Substitutions in a minibinder against thymidylate kinase

The target was thymidylate kinase from Campylobacter jejuni subsp. doylei: MYVVFEGIDCVGKSTQISLLKEIYKDAIFTLEPGGTELGKHLREILLNKTHPISKRAELLLFLADRAQHFEEILKTNQNKLIISDRSFISGMAYAKDFENDLLFTLNSFALEDFFPQKIIFLKGDENLIQERLSQKELDSIEKRGIEYFLSVQDKLKKVLHFLKEKISIEILTLDAKESKEKLHQQIKEFLQ

The starting minibinder, 63 residues long, was: MSLDYSAKGAMEALLELYSEYEEALRNGESEKALELAQIMRRIYKFFSGGDDNDFDYFLYAQF

Every structure here was predicted, and every binding outcome was computed from those models rather than measured.

Mutant 1. The starting design, our first template, received arginine in place of Ser6 and histidine in place of both Phe46 and Asp51. It had no reliable pose, so the old contacts were unknown. The substitutions left it an about equally good binder in the prediction and were not kept. Binder His51 hydrogen-bonded to target Ser14, while the other new residues only grazed the surface.

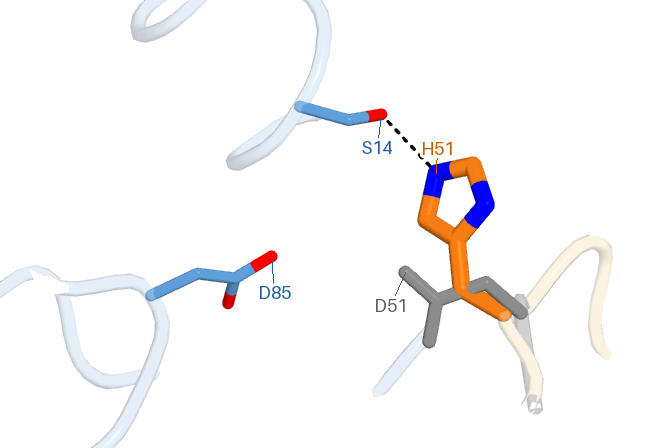
Histidine (orange) in place of binder Asp51 (gray), with target Ser14 and Asp85 (blue). Throughout, dashed lines are the polar contacts of just the one model drawn; the text goes by what most predictions agree on, which may be fewer bonds.

Mutant 2. Tryptophan went in place of Glu12, tyrosine in place of Phe47 and isoleucine in place of Tyr60, one in each binder helix. In the template, this set seemed unfavorable to predicted binding. The mutant could not be placed reliably either, so contacts offered no explanation.

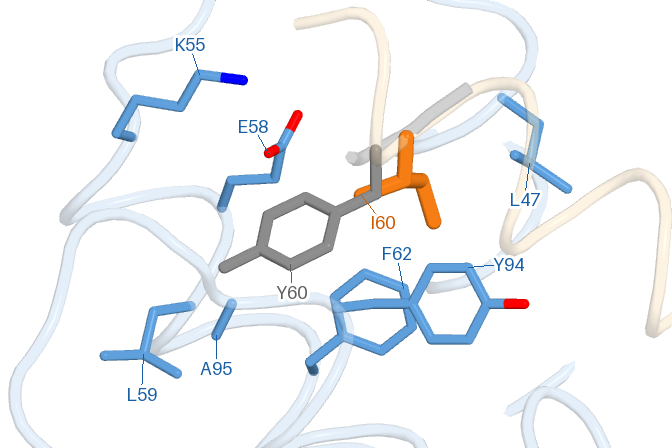
Isoleucine in place of binder Tyr60, with target Glu58, Phe62, Tyr94 and Ala95.

Mutant 3. The binder took histidine in place of Ala10 in helix 1, lysine in place of Tyr44 in helix 2 and glutamate in place of the terminal Phe63. Its computed affinity declined. The pose remained uncertain, and no single substitution could be blamed.

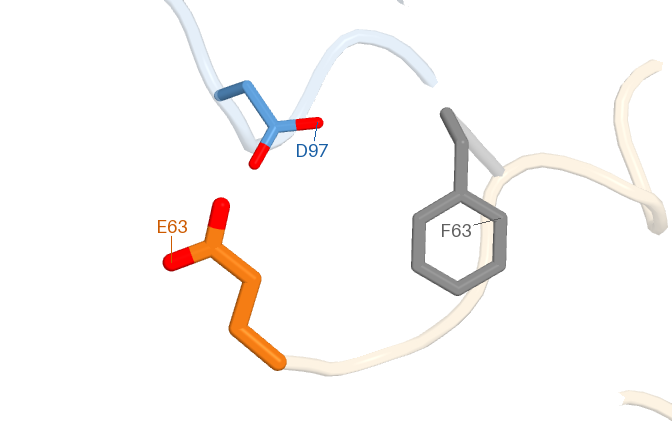
Glutamate in place of binder Phe63, with target Asp97 and the old binder laid onto the new pose.

Mutant 4. Glutamate in place of binder Tyr44 was tried alone. Modelled binding showed a loss relative to the template. The position may have preferred an aromatic ring to a charge, but there was no trustworthy pose to check that against.

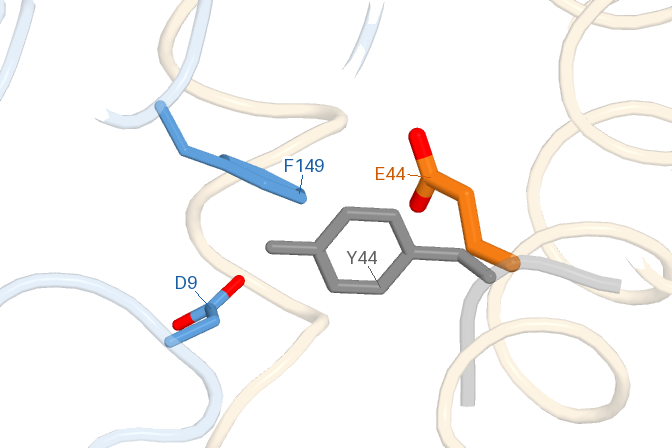
Glutamate in place of binder Tyr44, with target Asp9 and Phe149.

Mutant 5. Valine in place of Tyr57, in binder helix 3, left a weaker predicted binder. Again no contacts could be assigned. Valine is smaller than tyrosine and branched near the backbone, so it may have cost packing surface or helix stability.

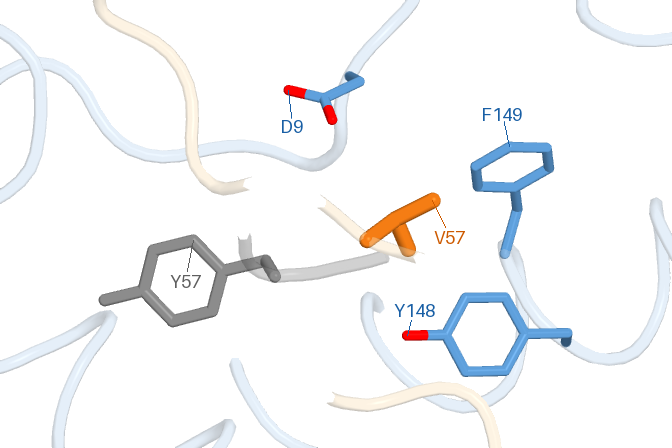
Valine in place of binder Tyr57, with target Asp9, Tyr148 and Phe149 and the old binder laid onto the new pose.

Mutant 6. This binder had glutamate in place of Gly9 and valine in place of Gln62, both in loops, and arginine in place of Asn53 in helix 3. The combination appeared unfavorable to computed binding. With the docking still unsettled, the cause was unclear.

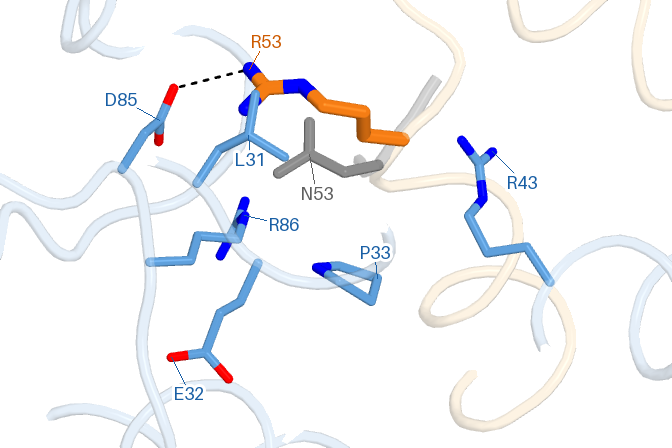
Arginine in place of binder Asn53, with target Glu32, Pro33, Arg43 and Arg86.

Mutant 7. Glutamine went in place of binder Phe63, whose contacts were unknown. Predicted affinity improved, and this mutant became the template. The binder now had a credible pose, with its Gln63 lying against target Lys55 and hydrogen-bonding to target Glu58. A neutral amide probably suited that charged patch better than a hydrophobic ring.

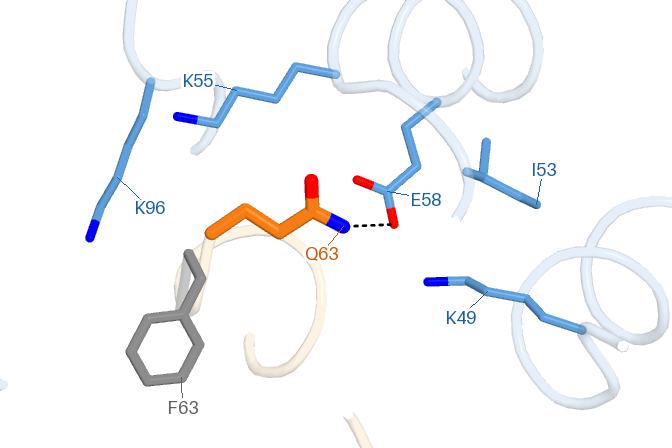
Glutamine in place of binder Phe63, with target Lys55, Glu58 and Lys96.

Mutant 8. The binder received serine in place of Gly9, isoleucine in place of Met11 and asparagine in place of Ser48. The glycine had brushed target Glu142, the methionine in helix 1 had rested on target Gly145 and Tyr148, and the old serine in helix 2 had met target Asp9. The predicted result was a large loss relative to the template. The pose became unreliable again. Branched isoleucine may have fitted poorly where flexible methionine had lain, but the substitutions were not separated.

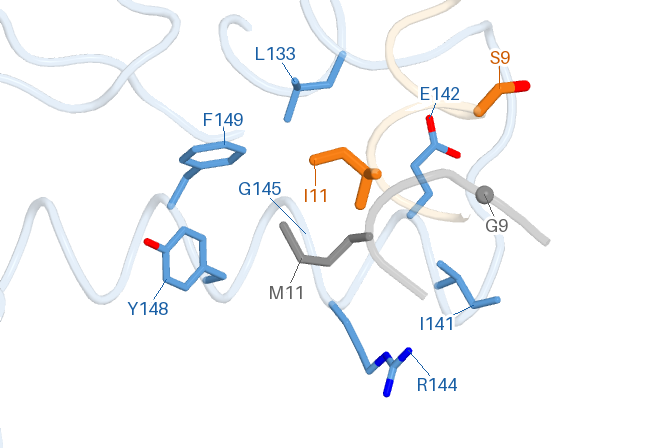
Isoleucine in place of binder Met11 and serine in place of Gly9, with target Glu142, Gly145 and Tyr148.

Mutant 9. Phenylalanine went in place of binder Leu15, proline in place of Phe47 and isoleucine in place of Asp56. The leucine in helix 1 had scarcely reached target Arg144, and the old phenylalanine had lain against target Leu133, Leu138 and Phe149. The aspartate in helix 3 had touched target Pro33 and formed a salt bridge with target Arg43. Together the substitutions left a far stronger predicted binder, which became the template. Binder Ile56 nestled among target Pro33, Arg43, Leu46, Leu47 and Phe62, and binder Phe15 lay on target Arg144 and Tyr148, whereas the proline made only glancing contact. Filling the largely hydrophobic hollow plausibly outweighed the lost salt bridge, though isoleucine was never tested alone.

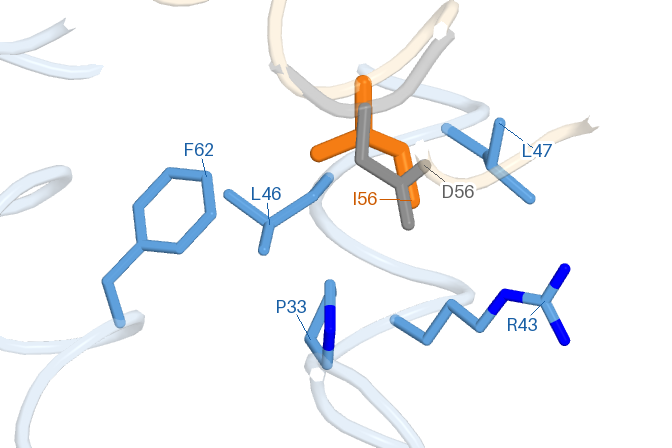
Isoleucine in place of binder Asp56, with target Pro33, Arg43, Leu46, Leu47 and Phe62.

Mutant 10. Aspartate went in place of binder Phe46, a helix 2 residue with no consistent target contact. It seemed inconsequential for predicted binding and was not kept. The aspartate found no lasting partner either, which probably explained why such different chemistry was tolerated.

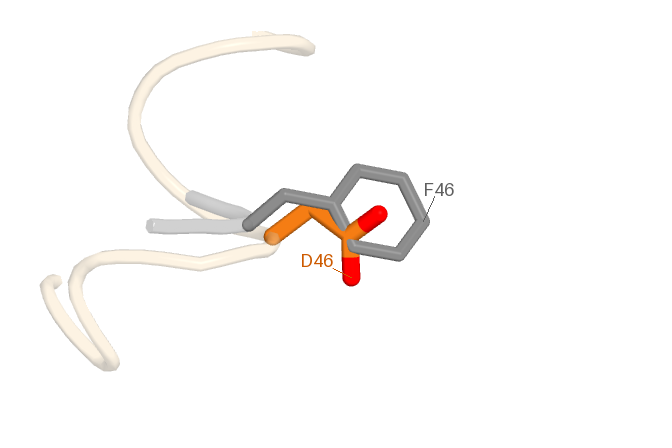
Aspartate in place of binder Phe46, with no target residue near enough to draw.

Mutant 11. Binder helix 3 took tryptophan in place of Asn53, tyrosine in place of Phe58 and leucine in place of Tyr60. The asparagine had hydrogen-bonded to target Arg43 and the backbone of target Glu32 and Pro33. The phenylalanine had met target Tyr148, and the old tyrosine had covered target Glu58, Phe62, Tyr94 and Ala95. Computed affinity declined. The tryptophan spread over more surface but lacked those hydrogen bonds, the new tyrosine still met target Tyr148, and the leucine lost target Ala95 while gaining a backbone hydrogen bond to target Lys55. Broader packing may not have repaid the loss of well-placed polar bonds.

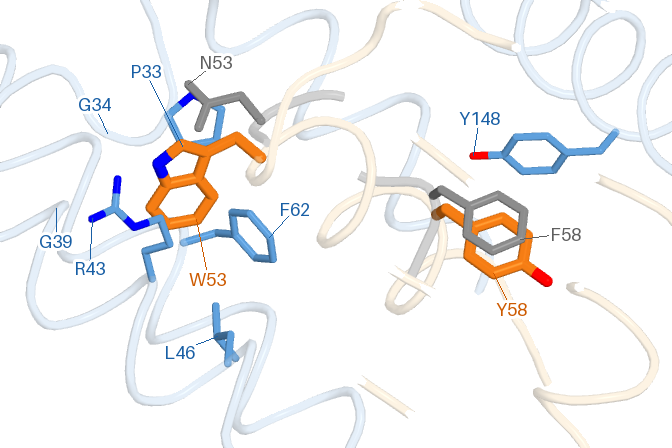
Tryptophan in place of binder Asn53 and tyrosine in place of Phe58, with target Pro33, Arg43, Phe62 and Tyr148.

Mutant 12. Isoleucine went in place of binder Tyr57, whose ring had sat among target Pro33, Phe62, Arg86, Ser90 and Tyr94. Modelled binding showed a loss against the template. Isoleucine no longer reached target Phe62 or Ser90, and neighboring binder Asn53 and Ile56 also lost contacts. As with valine earlier, a short branched side chain seemed a poor stand-in for the ring.

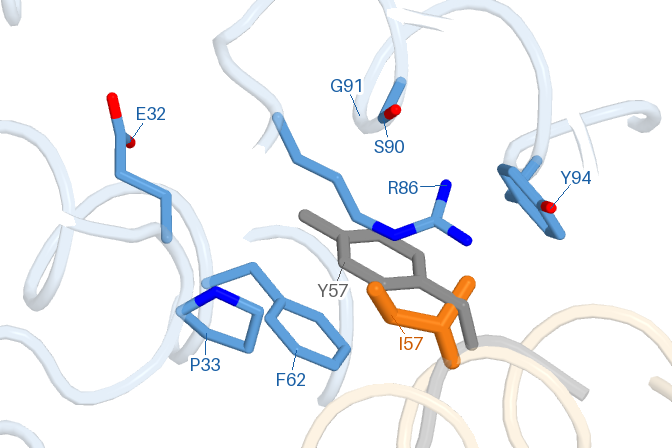
Isoleucine in place of binder Tyr57, with target Pro33, Phe62, Arg86, Ser90 and Tyr94.

Mutant 13. Histidine went in place of binder Tyr21, which had skimmed target Lys49 from helix 1. This left an about equally good predicted binder, and the template stood. The histidine hydrogen-bonded to that lysine's backbone, perhaps gaining little over a bond to water.

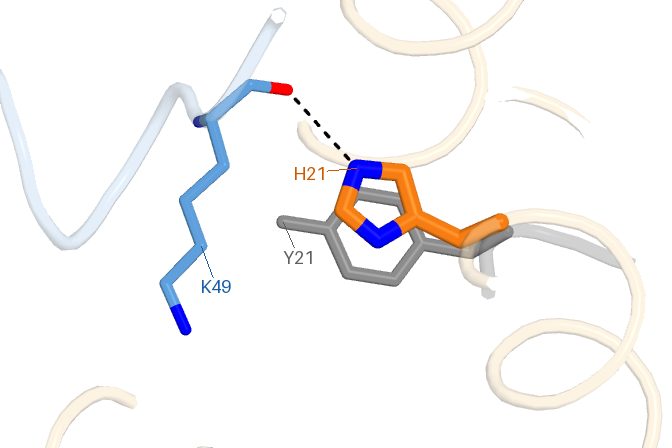
Histidine in place of binder Tyr21, with target Lys49.

Mutant 14. The binder had proline in place of Glu12, phenylalanine in place of Tyr57 and leucine in place of Phe58. The glutamate had touched target Ile141 and formed a salt bridge with target Arg144, while the rings had occupied the site around target Tyr94 and the surface of target Tyr148, respectively. The set appeared unfavorable to predicted binding. Both helix 3 replacements kept their predecessors' partners, but the proline lost the salt bridge and may have strained helix 1. That made it a plausible, unproven cause.

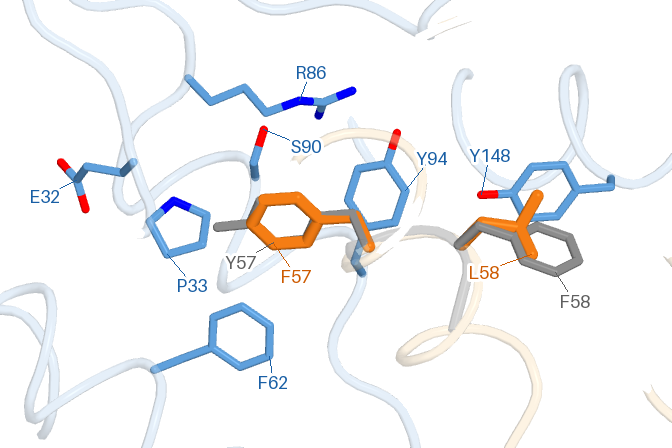
Phenylalanine in place of binder Tyr57 and leucine in place of Phe58, with target Phe62, Arg86, Tyr94 and Tyr148.

Mutant 15. Tyrosine went in place of both Gly9 and Phe15 of the binder, and leucine in place of Ser48. The phenylalanine had lain on target Arg144 and Tyr148, and the other two had made only light contact. Predicted affinity held about steady, and the template was unchanged. Binder Tyr9 settled against target Ile141, binder Tyr15 kept target Arg144 but lost Tyr148, and the leucine just reached target Leu133. Small gains and losses may have cancelled.

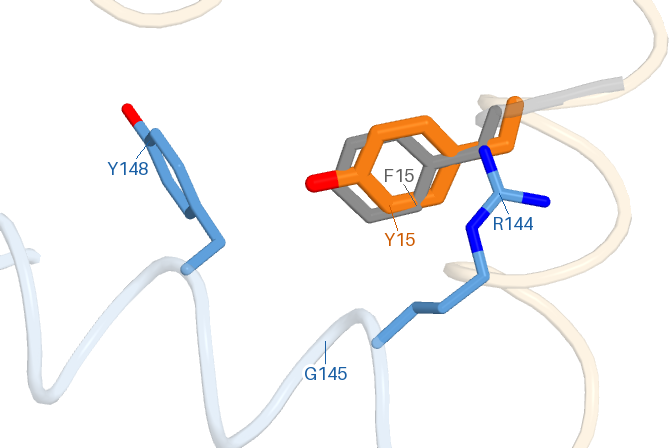
Tyrosine in place of binder Phe15, with target Arg144, Gly145 and Tyr148.

Mutant 16. This binder combined histidine in place of Tyr21, aspartate in place of Phe46 and phenylalanine in place of Pro47. The tyrosine had grazed target Lys49 and the proline target Arg132 and Leu133, while the old phenylalanine had no regular partner. The computed result was a gain over the template, and all three were carried forward. The restored binder Phe47 lay against target Leu133, Gln135 and Phe149, and both its backbone and that of binder Asp46 hydrogen-bonded to target Ser134. Histidine again bonded to the target Lys49 backbone. Since histidine and aspartate had each been neutral alone, phenylalanine was the likeliest source of the gain, offering a ring and a backbone NH that proline lacks, although a joint effect remained possible.

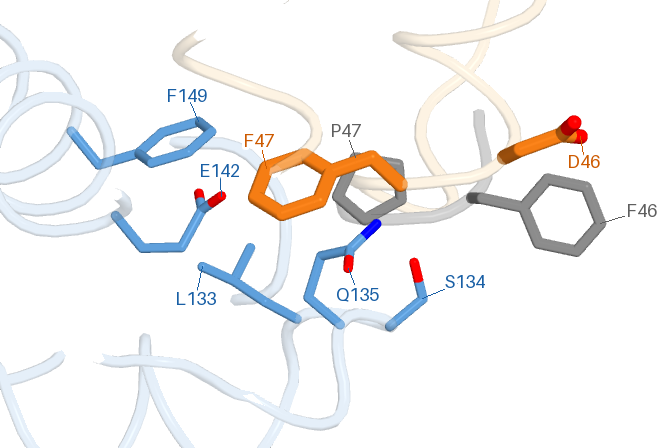
Phenylalanine in place of binder Pro47 and aspartate in place of Phe46, with target Leu133, Ser134, Gln135 and Phe149.

Mutant 17. Tyrosine went in place of binder Asp54 in helix 3, which had formed a salt bridge with target Arg86 while sitting close to the like-charged target Asp9. This left a weaker predicted binder. The tyrosine lay against target Ile8, Asp9 and Arg86 and hydrogen-bonded to target Lys13. The salt bridge was apparently worth more than the new contacts and the relief of repulsion, or else the ring was too bulky.

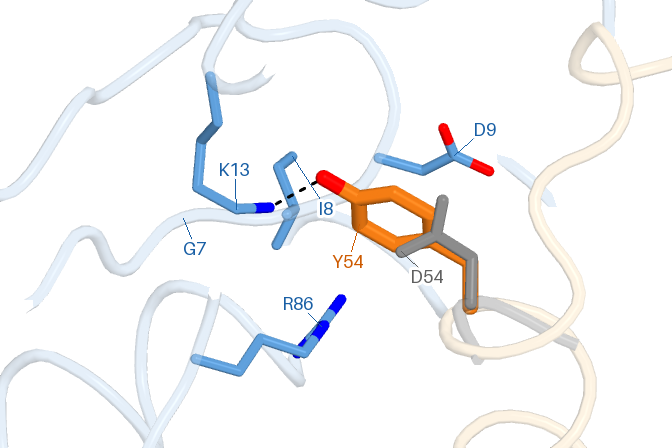
Tyrosine in place of binder Asp54, with target Ile8, Asp9, Lys13 and Arg86.

Mutant 16 ranked best overall, with a confidently modelled interface and far better predicted binding than the start. It differed from the start by Phe15, His21, Asp46, Ile56 and Gln63, giving this sequence: MSLDYSAKGAMEALFELYSEHEEALRNGESEKALELAQIMRRIYKDFSGGDDNDFIYFLYAQQ

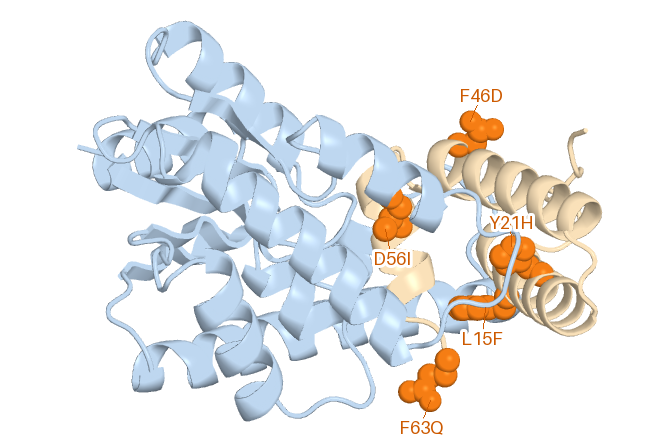
The final complex, with the target pale blue, the binder pale orange and the side chains that differ from the start as orange spheres.

The predictions favored a binder anchored by helix 3, with a hydrophobic side chain at position 56 against target Leu46, Leu47 and Phe62, and an aromatic ring at 57 reaching target Phe62, Ser90 and Tyr94. Beside these they favored binder Asp54 paired with target Arg86 and, on evidence from combined substitutions only, a hydrogen-bonding Asn53 and an aromatic Tyr60. Elsewhere on the binder they favored glutamine at 63 and phenylalanine at 47, with its backbone free to pair with target Ser134. More tentatively, they favored binder Met11, Glu12 and Phe15 facing the target's Arg144 to Phe149 stretch. Binder positions 21 and 46 tolerated change. The models argued against short branched residues at 57, tyrosine at 54, glutamate at 44 and probably proline at 12 or 47, and they did not favor designs that traded a well-placed polar interaction at 53 or 54 for extra bulk.